The target is a head-to-tail stopper protein, and the binder a 125-residue nanobody.

Target sequence: MNAVVRKARKKPVDIEFMVWPGGAASATPVINWVLEMGGTARWREADATLPELITIDTLEGTMQASPGDVIIRGVEGEFYPCKPGIFRKTYDILEED

Starting nanobody, numbered sequentially along its chain rather than by an antibody scheme: QVQLQESGGGLVQPGGSLRLSCAASGFTVSNALMGWFRQAPGKEREFVAASIESLGFTNYADSVKGRFTISTDNAKNTVYLQMNSLNSGDTAVYYCAAGPILRSRSSSPESYDYWGQGTQVTVSS

The two are predicted to dock like this:
């Protein structure tokens, strides 16, 4: 009848990611990566009211990344931004191939 | 105008400890790949440790794992290398380095664009 809090643990899966430190030049590799995977991404210059952003248009919606964000490609091929603080708590970086 | 300045080197007895400091200016250390390398006379430069503080990443050479610790003080924009249980094999000039996140492996010198002048660590009996 009533909902209760239950516990679960995520299955360990590898994801892909890039870090965008900010700026147009550093945005280019991120945009190219999204385009290669079938998405659309654009860098938007800062103006008087809004900061610079990368916008990512996917079949599932539009996502935005701020300077310093991690852009993740999830297991379903979805792109989403992740704050670096959250990333450090939830992922280990893999260096070996 | 990126600048890196190492300090804290010196003469130490085997089994002793030293803490190296790398003060940085012109960028924020927590958002960069920061590395420590060392070079002994007549040898090639060797990877010691690396970190990306904002992402919680650290990497250590096998020869120093468990004895050395890389850490960061964001308020001082400074990276440290705590070196414990030093032995004669640790004698070298130690260099601090900085580079962009995830260009290449953290252990590769090619990942780093900026290098300090070095600080001498001498472990003598």
């Amino acid at each position: 009848m009533n909902a209760v809090v239950r516990k679960a643990r995520k299955k360990p899966v590898d994801i892909e990611f890039m870090v965008w430190p900010g700026g147009a030049a550093s945005a280019t590799p991120v945009i190219n990566w999204v385009l290669e995977m079938g998405g659309t991404a654009r860098w938007r210059e800062a103006d008087a009211t809004l900061p610079e952003l990368i916008t990512i248009d996917t079949l599932e919606g539009t996502m935005q990344a701020s300077p310093g964000d991690v852009i993740i490609r999830g297991v379903e091929g979805e792109f989403y931004p992740c704050k670096p603080g959250i990333f450090r708590k939830t992922y280990d970086i893999l260096e070996e191939d | 105008q990126v600048q890196l300045q190492e300090s804290g080197g010196g003469l130490v007895q085997p089994g002793g400890s030293l803490r190296l400091s790398c003060a940085a200016s012109g960028f924020t250390v927590s958002n960069a790949l920061m590395g420590w390398f060392r070079q002994a006379p007549g040898k090639e430069r060797e990877f010691v440790a690396a970190s990306i503080e904002s992402l919680g990443f650290t990497n250590y050479a096998d020869s120093v794992k468990g004895r050395f610790t890389i850490s960061t003080d964001n308020a001082k924009n400074t990276v440290y290398l705590q070196m414990n249980s030093l032995n004669s094999g640790d004698t070298a000039v130690y260099y601090c380095a900085a580079g962009p996140i995830l260009r290449s492996r953290s252990s590769s010198p090619e990942s780093y664009d900026y290098w300090g002048q070095g600080t001498q660590v001498t472990v003598s009996s």

The target's site included a strand running from Phe17 to Val19, a hydrophobic patch around Pro84 and Ile93, and an acidic C-terminal tail. At the start, the nanobody's CDR2 lay against the patch and its CDR3 spanned the strand and tail. Every structure and binding effect described here was computed, not measured. Each round was compared with the parent, the best design so far, and only improvements were carried forward.

## Round 1: L55V

The binder's Leu55, in CDR2, rested against the target's Pro84 and Ile93. With valine there, computed binding went down, and the model could not place the nanobody reliably. Valine is shorter and branches next to the backbone, so it probably could not reach the patch as leucine did.

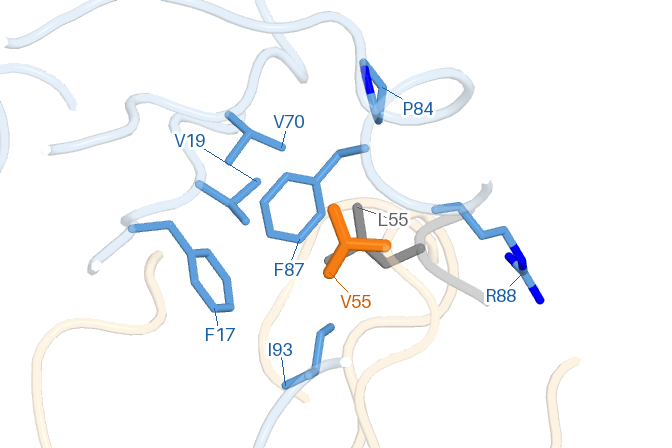
L55V near the target's Pro84, Phe87 and Ile93, with the old side chain gray, the new one orange and target residues blue. These views use one predicted model apiece and draw its polar contacts as dashes; some don't hold up in repeat predictions, and the text doesn't count them.

## Round 2: I101V and S108R

In CDR3, Ile101 contacted the target's Val19, while Ser108 had no consistent partner. The calculation favored the pair, which became the parent. The pose shifted: Val101 met the target's Phe17, the binder's Asn31 reached Pro21 and Gly68, and its Arg105 reached Asp97. The binder's Glu53 lost its salt bridge and hydrogen bond to Arg88. Arg108 made no steady contact, though its charge may have suited the acidic tail. Neither substitution could be credited alone.

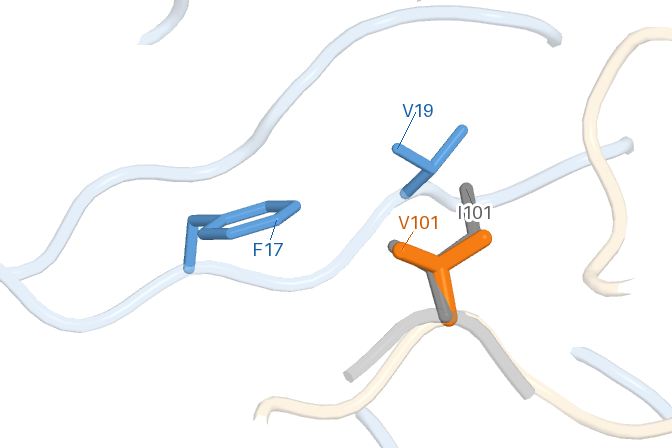
I101V beside the target's Phe17 and Val19, with the old binder superposed on the new pose.

## Round 3: E53D and F57L

The binder's Glu53 now only grazed the target's Arg88, whereas Phe57 lay against Ile93 and Glu95. The variant was less likely to bind, by the model, and had no dependable pose. Losing the broad aromatic face at 57 seemed the likelier cause, but the shortened acid may have contributed.

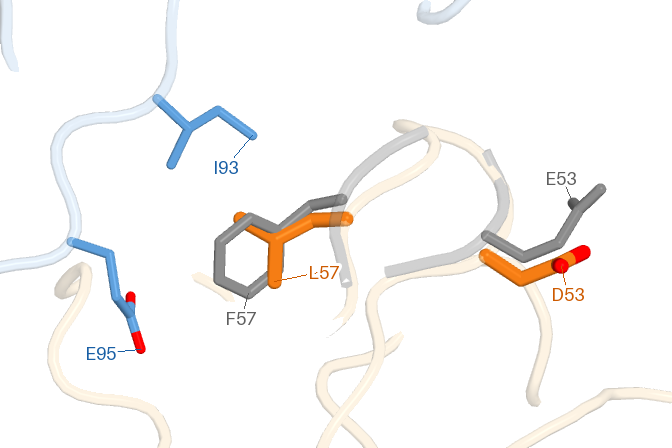
F57L and E53D, shown with the target's Ile93 and Glu95.

## Round 4: L55Y and R105K

The binder's Leu55 sat among the target's Pro84, Phe87 and Ile93, and Arg105 lay along Glu96 and Asp97, forming a salt bridge with the latter. Computed binding fell sharply, leaving no trustworthy arrangement to inspect. Tyrosine may have been too bulky for the patch, and lysine, although still positive, lacks arginine's flat guanidinium group.

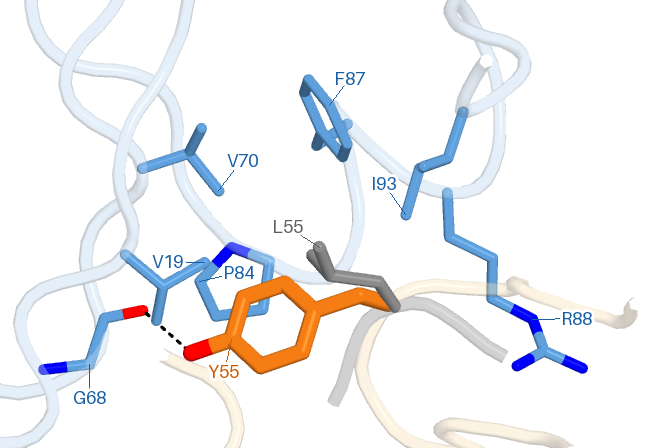
L55Y amid the target's Val70, Pro84, Phe87 and Ile93.

## Round 5: T28W and S106H

Thr28 in CDR1 brushed the target's Pro21, and Ser106 in CDR3 made side-chain and backbone hydrogen bonds with the target's Glu95. The modelled interface deteriorated, and the docking became uncertain. Histidine probably could not reproduce serine's short-range geometry, although the large tryptophan was also a possible cause.

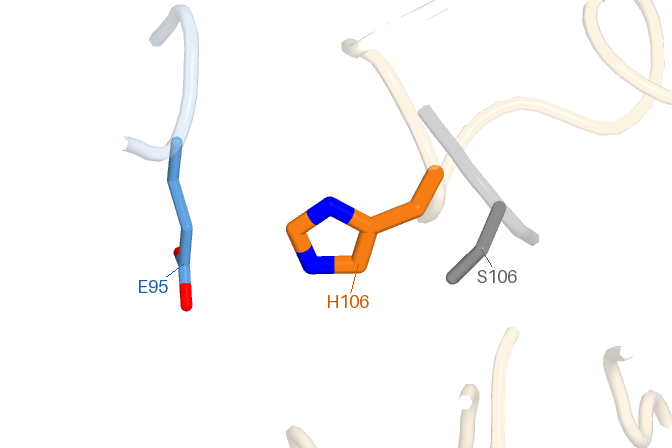
S106H next to the target's Glu95.

## Round 6: N31Y and R105Y

The binder's Asn31 touched the target's Pro21 and Gly68, and Arg105 contacted Glu96 and paired with Asp97. Computed binding rose substantially, and this variant became the parent. Tyr31 kept the old contacts and added the target's Pro67. Tyr105 gave up the salt bridge and lay along Glu95 and Glu96, while the binder's Val101 gained Ser26. Aromatic rings stack well on proline and can cover the aliphatic stems of glutamates, so either tyrosine could have driven the gain.

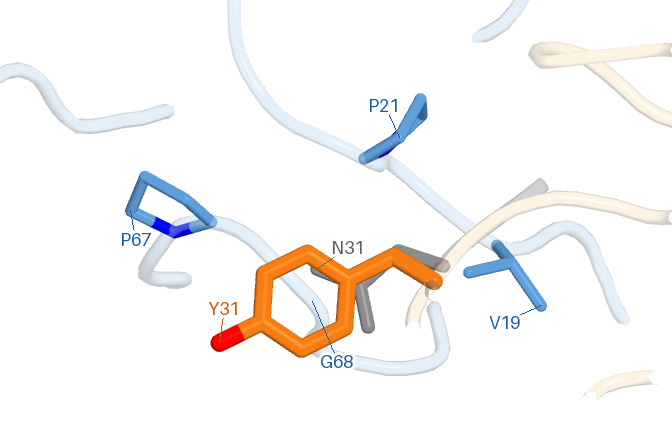
N31Y with the target's Pro21, Pro67 and Gly68.

## Round 7: S54A and Y105W

Ser54 in CDR2 skimmed the target's Pro84, Gly85 and Arg88, and Tyr105 rested on Glu95 and Glu96. This combination was disfavored by the calculation. Trp105 extended to the target's Leu94, but Ala54 no longer reached Gly85 and the binder's Tyr31 lost Pro67. The extra contact did not compensate, and this round could not say which substitution was responsible.

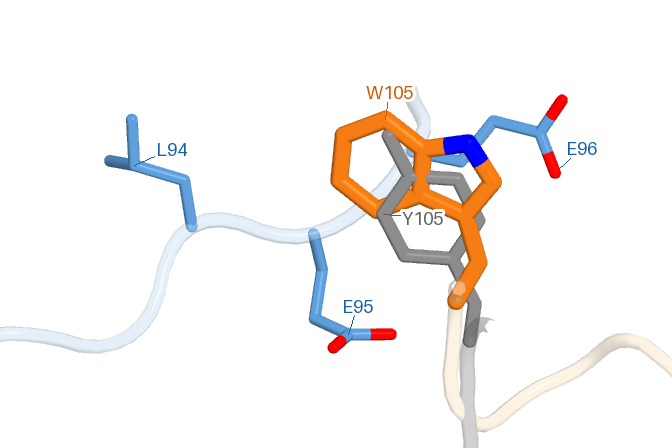
Y105W alongside the target's Leu94, Glu95 and Glu96.

## Round 8: L55K and Y105L

In this parent, Leu55 nestled among the target's Val70, Pro84, Phe87 and Ile93, while Tyr105 covered Glu95 and Glu96. By the model, the variant was much less likely to bind, and no reliable pose emerged. Burying lysine's charge in a hydrophobic patch near the target's Arg88 would be costly, and removing the ring at 105 may have added to the loss.

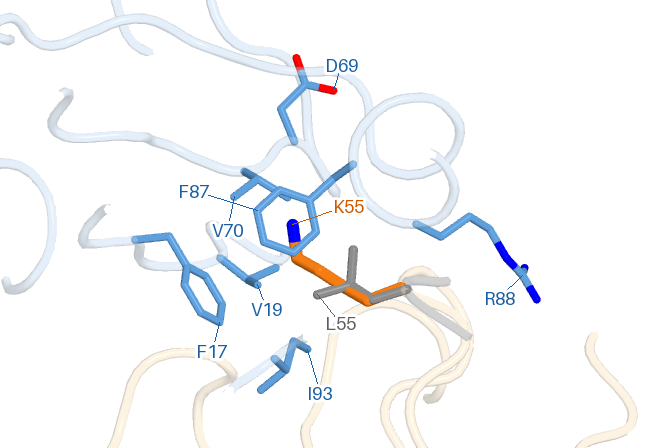
L55K near the target's Val70, Phe87, Arg88 and Ile93, with the variant superposed on the earlier design's pose.

## Round 9: R108I

The binder's Arg108 had by now formed a salt bridge with the target's Glu96. Replacing it sent computed binding steeply down. Ile108 found no lasting partner. Because this was the only substitution, it showed that arginine mattered in this parent, most likely by complementing the tail's negative charge.

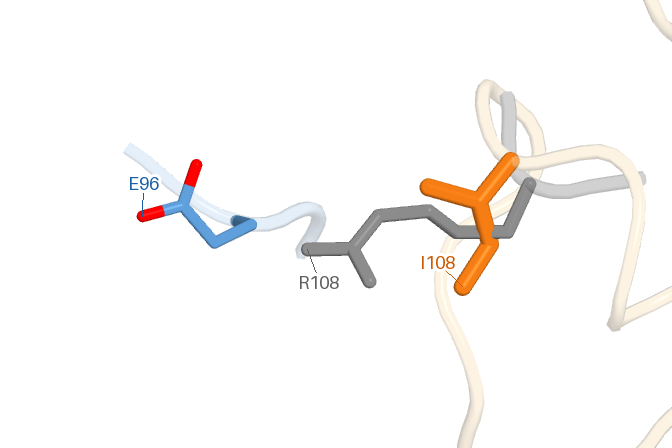
R108I and the target's Glu96.

## Round 10: G56D and Y105F

Gly56 in CDR2 lay just within reach of the target's Arg88, and Tyr105 contacted Glu95 and Glu96. Computed binding declined. Phe105 kept the same partners, and Asp56 only grazed Arg88, forming no salt bridge. The contacts did not explain the decline; the missing hydroxyl or the loss of glycine's backbone freedom could have been responsible.

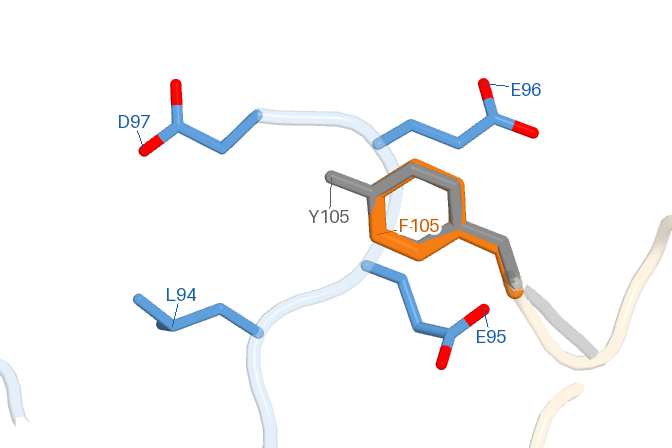
Y105F beside the target's tail, from Leu94 to Asp97.

## Round 11: S54Y and Y105D

The binder's Ser54 lightly touched the target's Pro84, Gly85 and Arg88, with Tyr105 against Glu95 and Glu96. The calculation strongly disfavored the pair. Asp105 put a negative charge close to Glu95. Tyr54 settled against Gly68 and Pro84, while the binder's Tyr31 lost Pro21, Pro67 and Gly68. The binder's Asn59 gained a hydrogen bond to Glu95 and its Val101 reached Val19, but charge repulsion and the displacement of Tyr31 probably outweighed these gains.

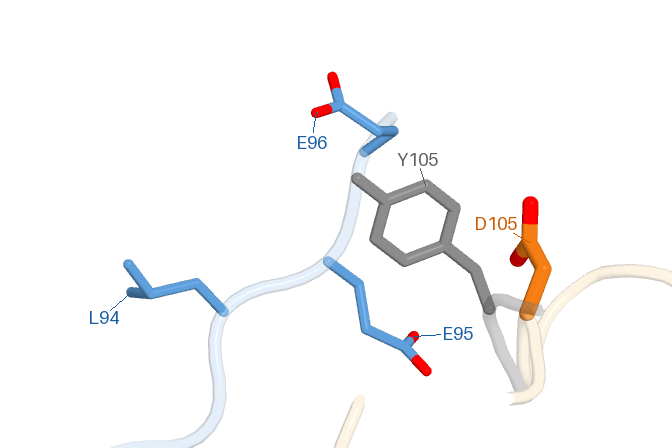
Y105D near the target's Leu94, Glu95 and Glu96.

## Round 12: P100D and V101A

In CDR3, Pro100 made glancing contact with the target's Pro21, and Val101 sat against Ser26 and Pro29. The modelled interface deteriorated badly. Asp100 merely brushed the target's Val19, Pro21 and Ser26, and Ala101 only grazed Met18. The pair probably sacrificed hydrophobic packing and loop rigidity together, while bringing a charge to a largely nonpolar surface.

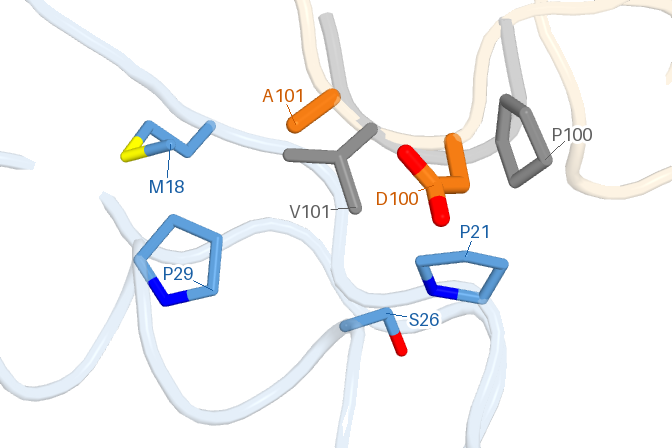
V101A and P100D with the target's Met18, Pro21, Ser26 and Pro29.

## Round 13: S54A

This time the binder's Ser54, at the fringe of the target's Pro84, Gly85 and Arg88, was changed alone. Computed binding went down. As in round 7, Ala54 lost touch with Gly85 and the binder's Tyr31 lost Pro67, so the earlier decline need not have come from tryptophan. Serine may have helped position the loops, though its slight contacts did not reveal how.

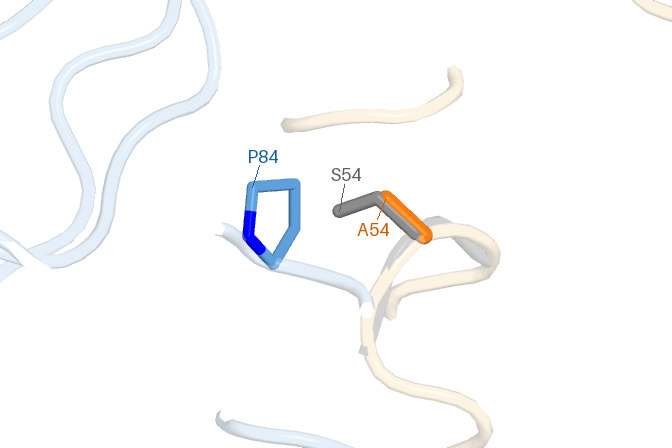
S54A beside the target's Pro84.

## Round 14: Y31F and S106G

The binder's Tyr31 covered the target's Pro21, Pro67 and Gly68, and Ser106 was hydrogen-bonded to Glu95. The model made binding far less likely. Phe31 retained tyrosine's contacts, but Gly106 let go of Glu95. The binder's Phe57 also lost Glu95, Leu102 lost Phe17, and Val101 moved from Ser26 to Val19, making a backbone hydrogen bond there. These changes pointed toward position 106, without clearing phenylalanine.

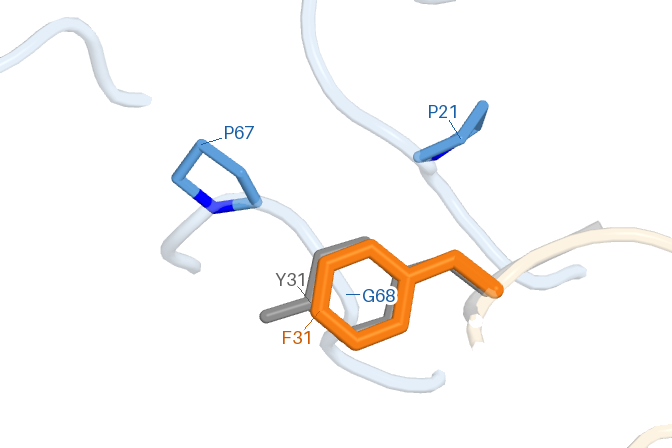
Y31F against the target's Pro21, Pro67 and Gly68.

## Round 15: L102I

Leu102 in CDR3 leaned on the target's Phe17. With its isomer in place, computed binding was essentially unchanged, and the parent was kept. Ile102 contacted the target's Val19 instead, apparently trading one hydrophobic contact for another of similar worth.

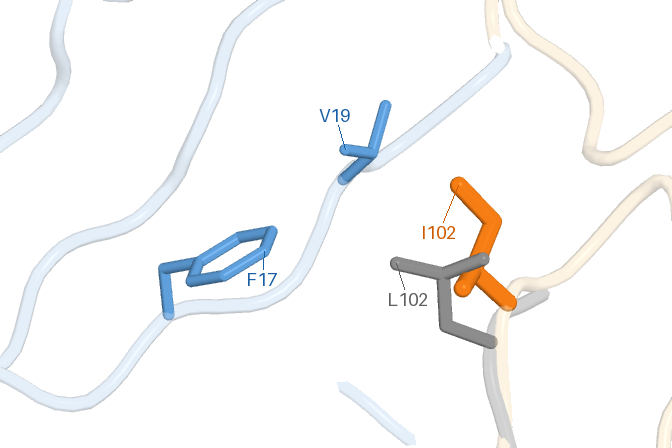
L102I near the target's Phe17 and Val19.

## Round 16: S106G

Here the only change was at the binder's Ser106, which held the target's Glu95 through side-chain and backbone hydrogen bonds. Computed binding dropped heavily. Gly106 had no steady contact and, as in round 14, the binder's Phe57 lost Glu95, Val101 lost Ser26 and Leu102 lost Phe17. New contacts from Val101 to the target's Phe17 and Val19, and from Tyr105 to Ile93, did not compensate. Serine seemed to anchor the whole loop, and its removal alone could account for a large loss like that of round 14.

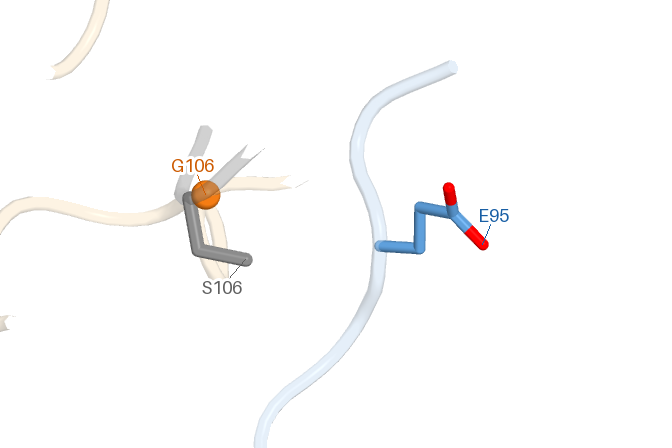
S106G opposite the target's Glu95.

## Round 17: P100L

The binder's Pro100 only just reached the target's Pro21. Leucine at this position was disfavored by the calculation. Yet Leu100 made fuller contact with Pro21 and Ser26, and the binder's Val101 gained Met18. Contacts therefore did not explain the result. Proline may have mattered by restraining the CDR3 backbone, which would also fit round 12.

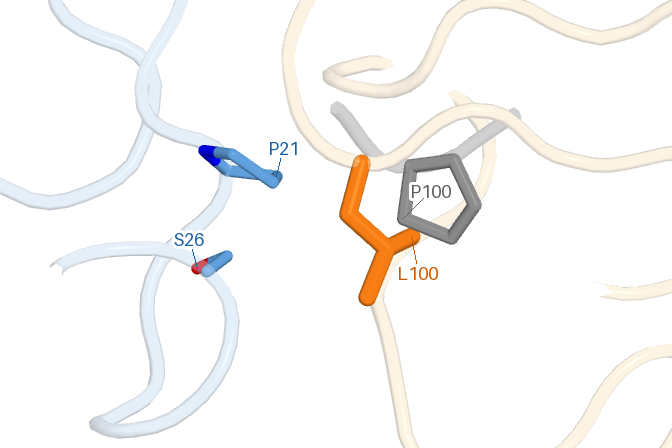
P100L with the target's Pro21 and Ser26.

## Round 18: L102V

The binder's Leu102, still against the target's Phe17, was shortened to valine. The modelled interface improved, giving a new parent. Val102 rested on the target's Val19 and formed a backbone-to-backbone hydrogen bond with it, while the binder's Val101 gained Pro21 and Arg103 gained Met18. Isoleucine had also reached Val19, but without that bond. Both residues favor an extended backbone, so valine's smaller size probably let the loop come close enough to pair with the strand.

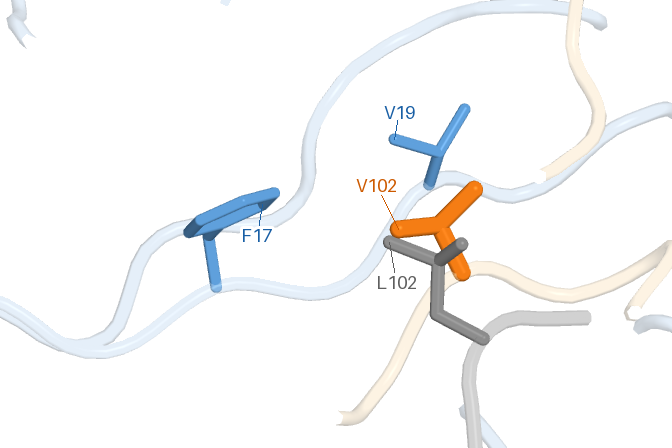
L102V beside the target's Phe17 and Val19.

## Round 19: S104G

Ser104 in CDR3 had no persistent contact with the target. Glycine left computed binding about where it was, and the parent stayed. Gly104 made no steady contact either, suggesting that this serine, unlike Ser106, contributed little.

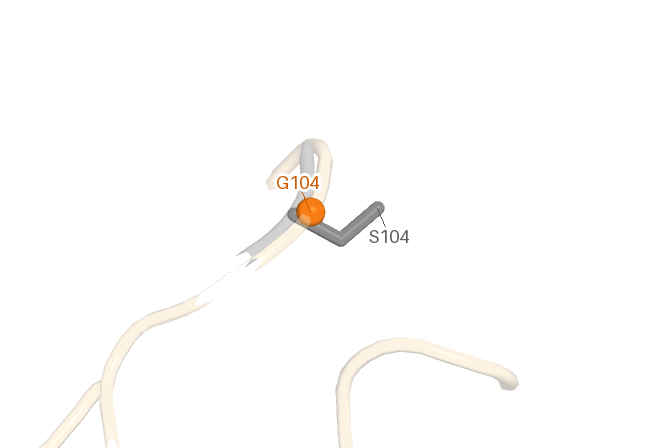
S104G, with no target residue close enough to be drawn.

## The resulting design and the target's preferences

The best design was that of round 18, carrying N31Y, I101V, L102V, R105Y and S108R. The calculation favored it strongly over the starting nanobody and modelled its interface with confidence.

Final sequence: QVQLQESGGGLVQPGGSLRLSCAASGFTVSYALMGWFRQAPGKEREFVAASIESLGFTNYADSVKGRFTISTDNAKNTVYLQMNSLNSGDTAVYYCAAGPVVRSYSSRPESYDYWGQGTQVTVSS

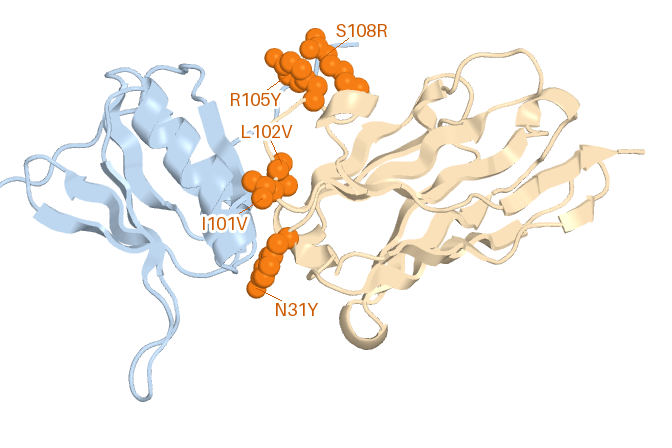
The whole final complex, with the target pale blue, the binder pale orange and side chains that differ from the start as orange spheres.

At the target's acidic tail, the predictions favored serine at binder position 106 to hydrogen-bond with Glu95, and arginine at 108 to pair with Glu96. Each had a large computed effect when replaced alone. Tyrosine at 105, lying along both glutamates, belonged to the best combination, although that position was never changed by itself.

On the nonpolar surfaces, the predictions favored close fit over bulk. The binder's Leu55 suited the target's Pro84, Phe87 and Ile93, with Phe57 alongside on Ile93 and Glu95. Valine at 102 allowed backbone pairing with the target's Val19, and valine at 101 met Pro21, Ser26 and Pro29. An aromatic ring at 31 covered Pro21 and Gly68, though its separate contribution was not established.

The calculations argued against shortening the binder's Leu55, removing the anchors at 106 and 108, or replacing Ser54 and Pro100 simply because they made little contact. Paired substitutions also cautioned against bulk or charge at 55 and an acid at 105, facing the target's own acidic tail.